# Designing a Minibinder for an HxlR Family Regulator

The target is an HxlR family transcriptional regulator from Alphaproteobacteria.

Target sequence: MVLDRIGDKWAVLILILLQTEPRRFNQLRRGIEGISQKMLAQTLRSLERDGLVSRRAFATVPVTVEYAITPLGRTLAETVDALRIWAETHISAVVEAQRDYDRRQEGEAAQAA

Starting binder: GDEEYEEIKKEFKELKAEFEKLAKEKGLENSIAAKFILFLFDIDLDALKYLYKEYSNTNEDVVNEILDIYRKNLEFYRNLIKALQ

Folding the sequences together gives this model.
Amino acid sequence: MVLDRIGDKWAVLILILLQTEPRRFNQLRRGIEGISQKMLAQTLRSLERDGLVSRRAFATVPVTVEYAITPLGRTLAETVDALRIWAETHISAVVEAQRDYDRRQEGEAAQAA
Amino acid sequence: GDEEYEEIKKEFKELKAEFEKLAKEKGLENSIAAKFILFLFDIDLDALKYLYKEYSNTNEDVVNEILDIYRKNLEFYRNLIKALQ
Repeated sequence: MVLDRIGDKWAVLILILLQTEPRRFNQLRRGIEGISQKMLAQTLRSLERDGLVSRRAFATVPVTVEYAITPLGRTLAETVDALRIWAETHISAVVEAQRDYDRRQEGEAAQAA
Repeated sequence: GDEEYEEIKKEFKELKAEFEKLAKEKGLENSIAAKFILFLFDIDLDALKYLYKEYSNTNEDVVNEILDIYRKNLEFYRNLIKALQ
């Protein structure tokens, strides 16, 4: 499901990097700390299968292969940005809700004792 | 420049560590909200490192734009930590 990509660190990072320009496999592999070749290949395949990234081959010697974000991929990257803004905007409300919940649980535990 | 980049990178790491500590103290470390915020910290740090390395010796205007973006992200994280205290 495409929503699984929002929770995938490597997928989100790759989309963000491809927003700036197309990149080759080895550019991504060398630039992204901690990613294995296998994980990068798997993530790029998944993104391509979902239509979020395209793969292009150029007739150079040797052949050059580039990955680029698609228009669909850009819409998903923008959605992640909106979620980031939501989290940063609303953390105070989340904290307040948790404090209210904890106060209720404290009162319920005291009554049960 | 390199000094500003290193300061921003250091502050991301410090704020992430402070957020982790604060979330643990408040019993929030397993909440969806806290996990998502830590996820964003990691993405922002990795993206900053990638983009800075790519442009650092080519175009100072692009580098300054990158640093400005991540300075804004630091400000959001500072405000988030302040709200937890």

All structures and binding outcomes here are computed predictions, untested by experiment.

## Helix 2 and the surface around target L17

Say we engineer Y to F at position 50 of the binder. Gain, loss, or no real change in predicted binding?

Result: No real change, so the starting design remains the incumbent, our best so far. Binder Y50 lies against target L17, R23, L28, G31 and I32 and hydrogen-bonds to the Q27 backbone. Phenylalanine loses that bond but keeps the packing, suggesting the hydroxyl is dispensable.

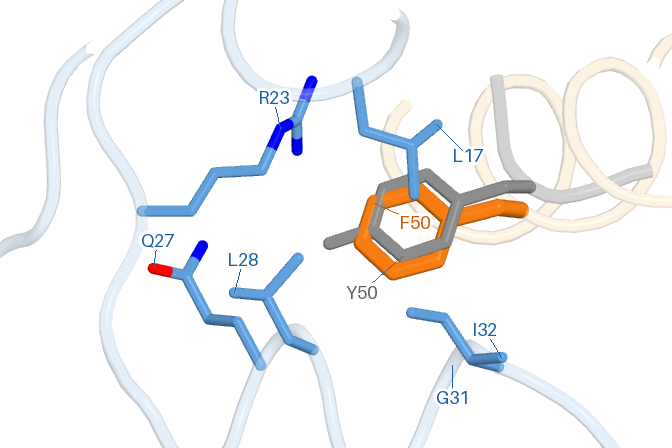
Y to F at position 50 near target L17, Q27 and I32, with the old side chain gray, the new one orange and target residues blue. In every panel, a dashed line is a polar contact in that particular model; the text follows the consensus of the predictions, so the two can differ.

If we make L to F at position 51, does modelled binding suffer?

Result: No, it holds about steady, and the incumbent stays. The larger ring keeps leucine's contact with target L17 and reaches T20, while binder E54 gains a hydrogen bond to target Q27. These additions bring no clear benefit.

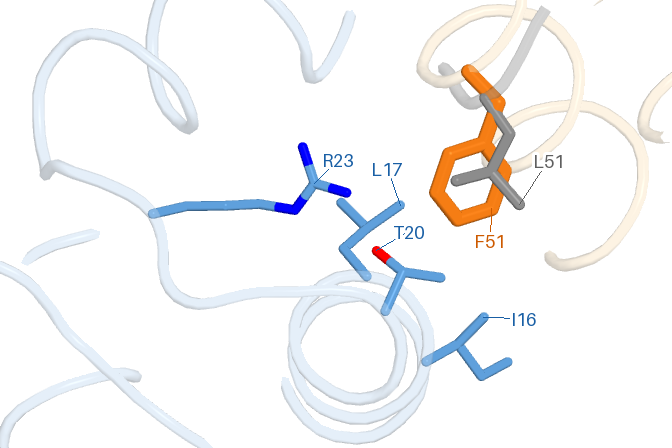
L to F at position 51, beside target I16, L17 and T20.

With A to N at position 47 and E to D at position 54, is the binder expected to hold on more firmly?

Result: No, far less firmly, and no reliable bound arrangement emerges. Binder A47 only grazes target L13, I16 and L17, a greasy patch that may reject a larger, polar side chain. Shortening E54 could also strain its salt bridge to target R23. Either edit could be responsible.

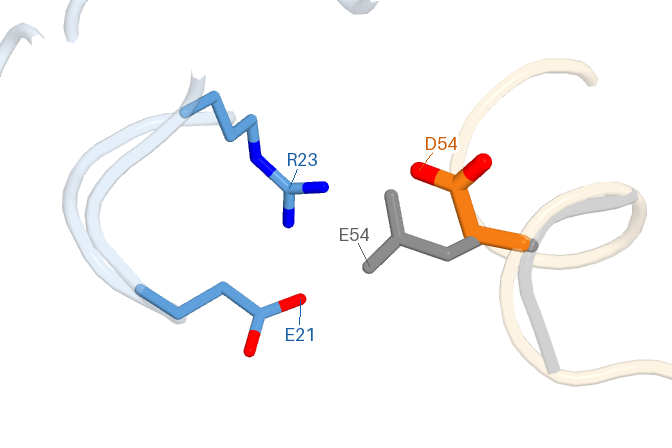
E to D at position 54, overlaid on the incumbent's pose near target E21 and R23.

## Earlier turns of helix 2 and other contacts

Does D to N at position 46 raise, lower or preserve predicted binding?

Result: It roughly preserves it, and the edit is set aside. Neutral asparagine still touches target L13 but gives up the salt bridge to K9, which therefore seems to contribute little.

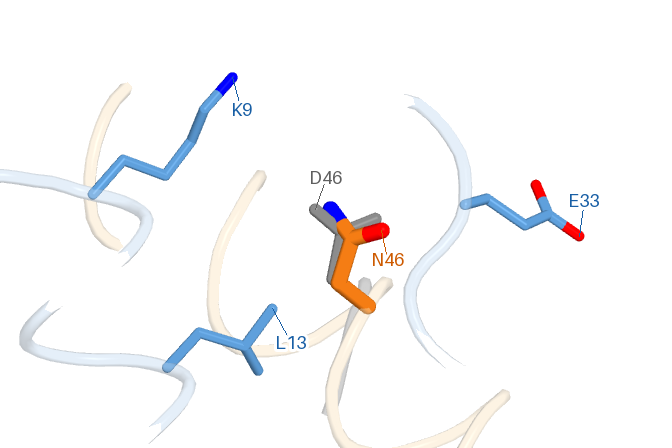
D to N at position 46, near target K9, L13 and E33.

Does F to I at position 36 raise computed binding?

Result: It does, and this variant becomes the incumbent. Phenylalanine touches target L83, R84 and A87, whereas isoleucine keeps only L83. Elsewhere, binder A33 now meets target W86 and V94, and binder L40 reaches target L83, though F39 leaves target G7 and D8. The smaller side chain may let the helix settle better against this hydrophobic surface.

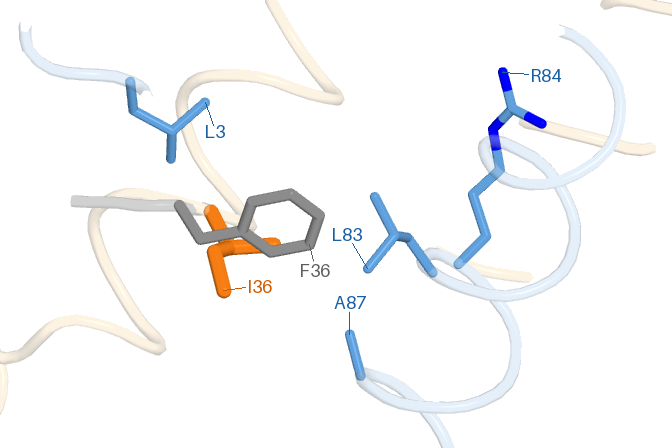
F to I at position 36, facing target L83, R84 and A87.

If we combine L to T at position 28, L to M at position 51 and N to K at position 79, do we lose predicted affinity?

Result: Yes, it falls sharply. In the binder's loop, threonine gives up leucine's contact with target V95 and only brushes Q98. On helix 3, lysine loses asparagine's hydrogen bond to target E88 and scarcely reaches it, despite their opposite charges. Methionine still touches target L17, so the other edits look likelier culprits, though none is isolated.

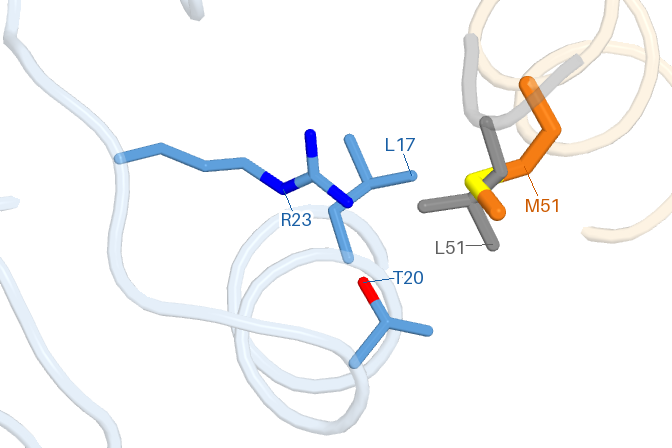
L to M at position 51, near target L17, T20 and R23.

Say we engineer I to V at position 37 and D to L at position 46. Gain, loss, or no real change in modelled binding?

Result: Gain, and both edits enter the incumbent. Valine retreats from target I91 and just skims A87. Leucine trades the salt bridge with target K9 for packing against W10 and E33, while keeping L13. Since asparagine already suggests the charge is expendable, added hydrophobic contact is a plausible explanation, but the pair shares the credit.

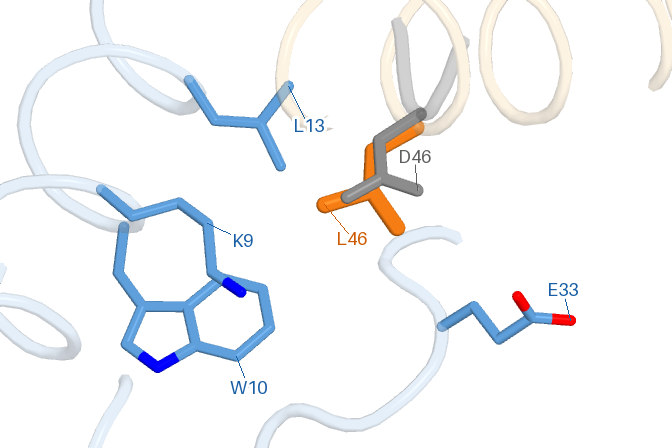
D to L at position 46, among target K9, W10, L13 and E33.

## The charged and polar contacts

If we make G to D at position 27, E to A at position 54 and N to D at position 73, does predicted binding suffer?

Result: Yes, severely, with no dependable placement on the target. Alanine cannot keep binder E54's salt bridge to target R23, although it removes a like charge near E21. Binder G27, barely in reach of target Q98, may supply flexibility its loop needs. Aspartate at 73 could in principle suit the neighbouring target R84. This is another setback involving E54, but again it has company.

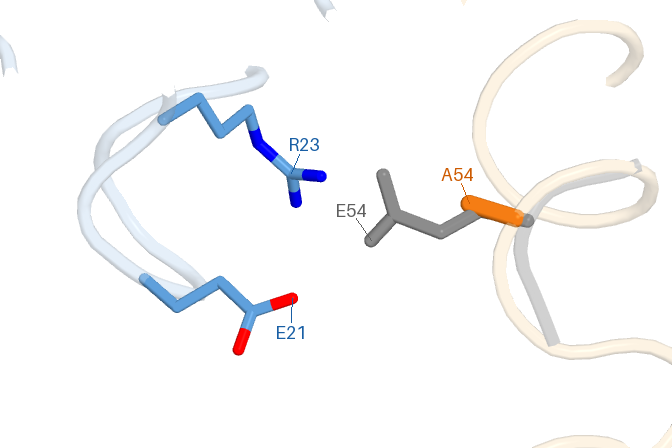
E to A at position 54, overlaid on the incumbent's pose near target E21 and R23.

With F to R at position 76, is the binder expected to grip more firmly?

Result: No, less firmly. The binder's ring rests on target R84, I85 and E88. Arginine forms a salt bridge with E88, but loses that packing and puts positive charge beside R84. Binder A33, L40 and L46 also lose contact with target W86, L83 and W10, respectively. The new bridge apparently cannot cover these costs.

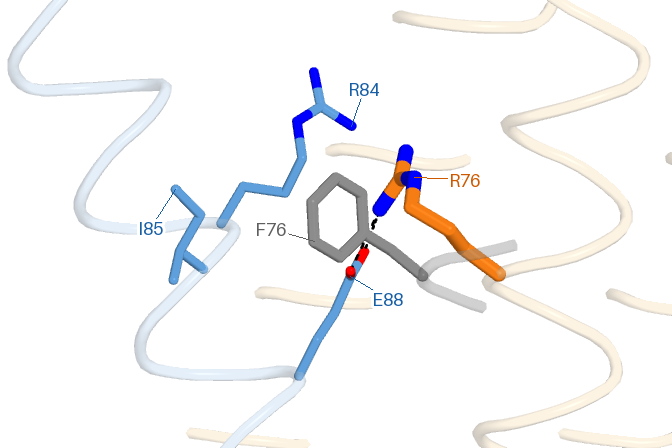
F to R at position 76, beside target R84, I85 and E88.

## The aromatic patch and the far end of the interface

Does Y to E at position 50 raise, lower or preserve computed binding?

Result: It lowers it drastically, leaving no trustworthy complex. Glutamate replaces the ring that covers target L17, L28, G31 and I32. A charge probably sits badly on this largely nonpolar patch, even with target R23 nearby.

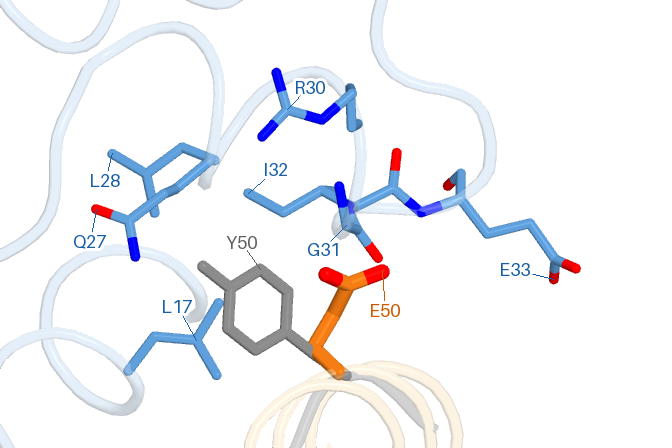
Y to E at position 50, overlaid on the incumbent's pose near target L17, L28 and I32.

Do Y to F at position 50, L to F at position 51 and A to K at position 83 together raise predicted binding?

Result: They do, and all are carried into the new incumbent. Binder F50 keeps tyrosine's packing, and F51 extends from target L17 to I16 and T20. At binder position 83, a backbone hydrogen bond to target S92 gives way to lysine's bond with the E88 backbone. Binder E54 and N73 also gain hydrogen bonds to target Q27 and R84, respectively. Each phenylalanine alone changes little in the starting design, so the gain might come from lysine, the combination or the updated background.

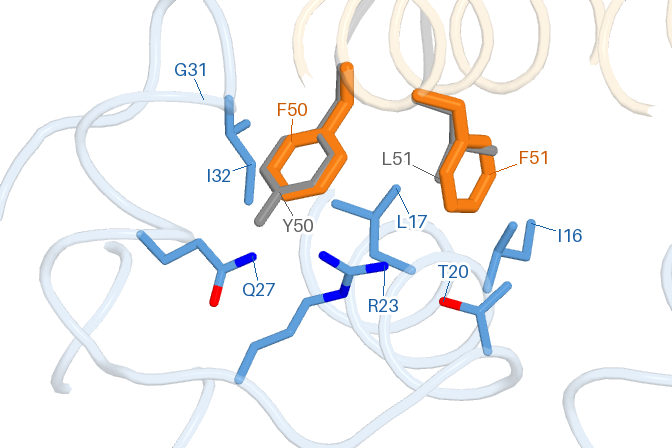
Y to F at position 50 and L to F at position 51, near target I16, L17, T20 and I32.

If we make L to I at position 28, L to M at position 40 and T to I at position 58, do we lose modelled affinity?

Result: Yes, a great deal. Binder I28 keeps target V95 but loses I91, and M40 keeps target R84 but loses L83. Position 58 has no lasting target contact either way. Binder A33, I43 and F51 also slip from target W86, L13 and I16, respectively, suggesting a widespread disturbance of the hydrophobic fit.

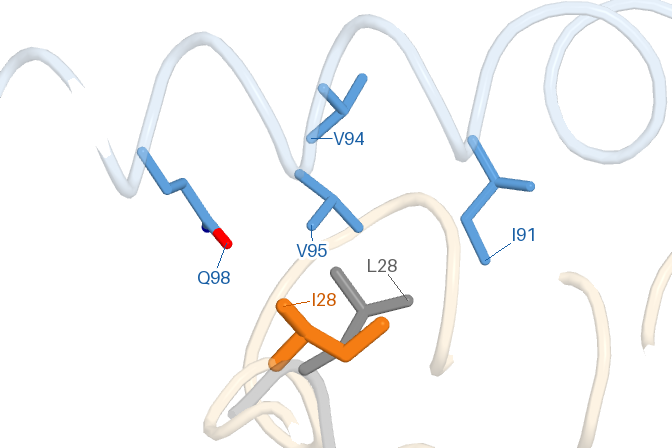
L to I at position 28, near target I91, V94, V95 and Q98.

Say we engineer F to L at position 50 and F to W at position 76. Gain, loss, or no real change in predicted binding?

Result: A heavy loss, with no convincing docked structure. Leucine may cover too little of the patch around target L17 and I32, while tryptophan may crowd target R84, I85 and E88. We cannot separate these effects.

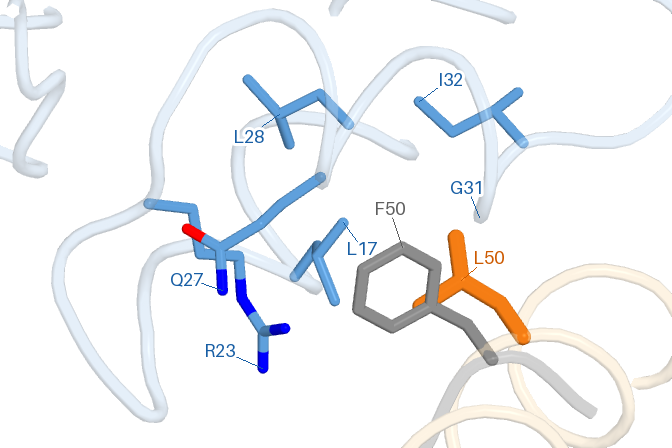
F to L at position 50, near target L17, Q27, L28 and I32.

## The loop, the periphery and the face around target R84

If we make L to I at position 28 and V to M at position 62, does computed binding suffer?

Result: No, it holds about steady, and the incumbent stays. This time isoleucine keeps target I91 and V95 and adds Q98, while binder position 62 remains out of steady contact. Isoleucine thus seems tolerable, shifting suspicion for the earlier loss toward the edits at 40 and 58.

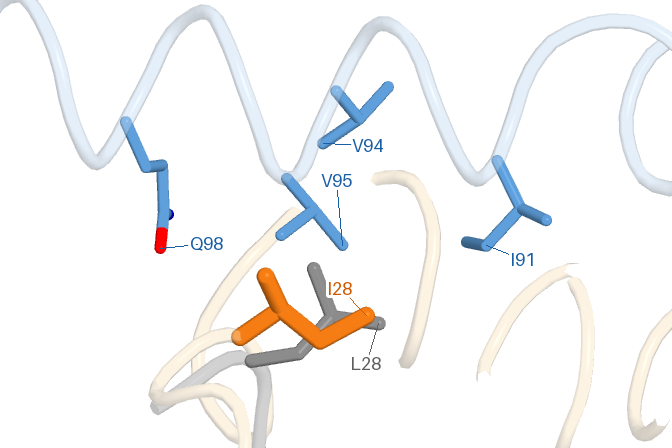
L to I at position 28, beside target I91, V95 and Q98.

With L to F at position 38, is the binder expected to hold on more firmly?

Result: No, about as firmly as before, so the edit is not kept. Neither side chain touches the target consistently. Binder K83 adds contacts with target E88 and S92 while N73 loses its hydrogen bond to target R84, with little net effect.

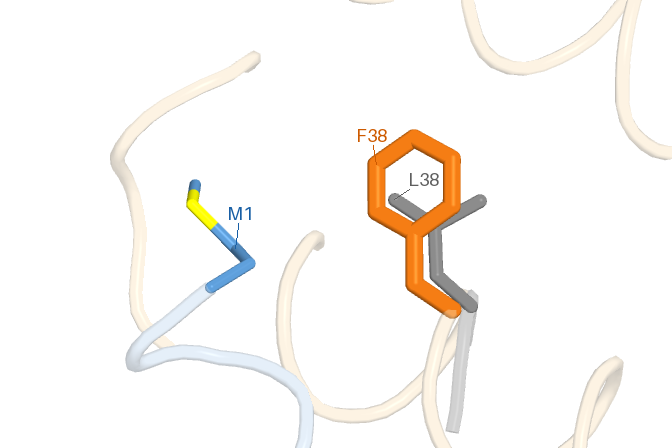
L to F at position 38, with target M1.

Do G to P at position 1, L to M at position 40 and F to R at position 76 raise, lower or preserve predicted binding?

Result: They lower it. Position 1 makes no stable target contact before or after. Methionine again loses target L83, and arginine again exchanges ring packing for a bridge to target E88 beside the like-charged R84. Binder D44 also loses its salt bridge to target R84. Arginine is unfavorable alone in an earlier incumbent, so this result cannot convict methionine.

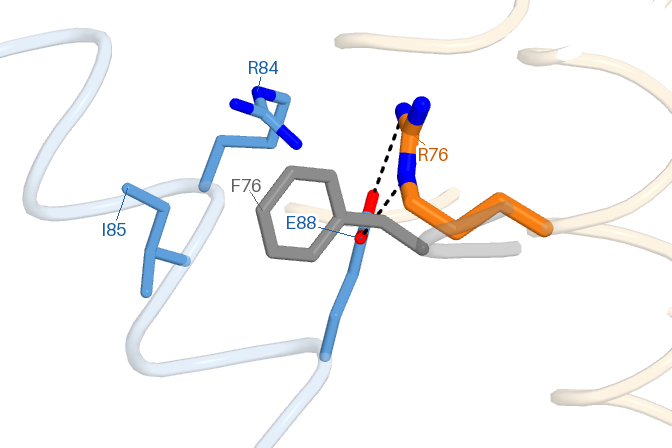
F to R at position 76, near target R84, I85 and E88.

## What the target wants

The best design carries I36, V37, L46, F50, F51 and K83. It is predicted to bind far better than the start, with a confidently modelled interface.

Final binder: GDEEYEEIKKEFKELKAEFEKLAKEKGLENSIAAKIVLFLFDIDLLALKFFYKEYSNTNEDVVNEILDIYRKNLEFYRNLIKKLQ

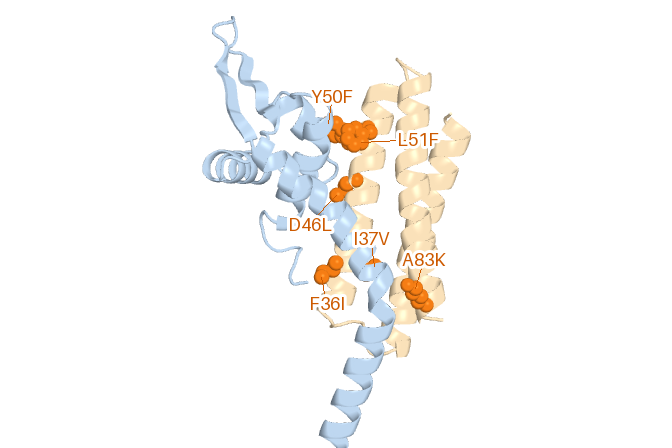
The whole final complex, with the target pale blue, the binder pale orange and side chains that differ from the start as orange spheres.

The predictions favor a largely hydrophobic helix 2. Binder position 50 suits an aromatic ring over target L17, L28 and I32, with no need for a hydroxyl, and 51 accepts leucine or phenylalanine. Position 36 prefers isoleucine to phenylalanine against target L83. Leucine fits at 46, by target W10 and L13, and at 40, by target L83 and R84. Beyond that helix, they favor phenylalanine at 76 over target R84, I85 and E88, and leucine or isoleucine at 28 against target I91 and V95.

The best model also retains binder E54 paired with target R23, D44 with R84, K49 with E33, and N79 with E88, though none is tested alone.

The clearest things to avoid are glutamate at 50 and arginine at 76. Replacing binder A47 or E54, or introducing T28, M40, L50 or W76, calls for caution, with the evidence coming only from combined edits.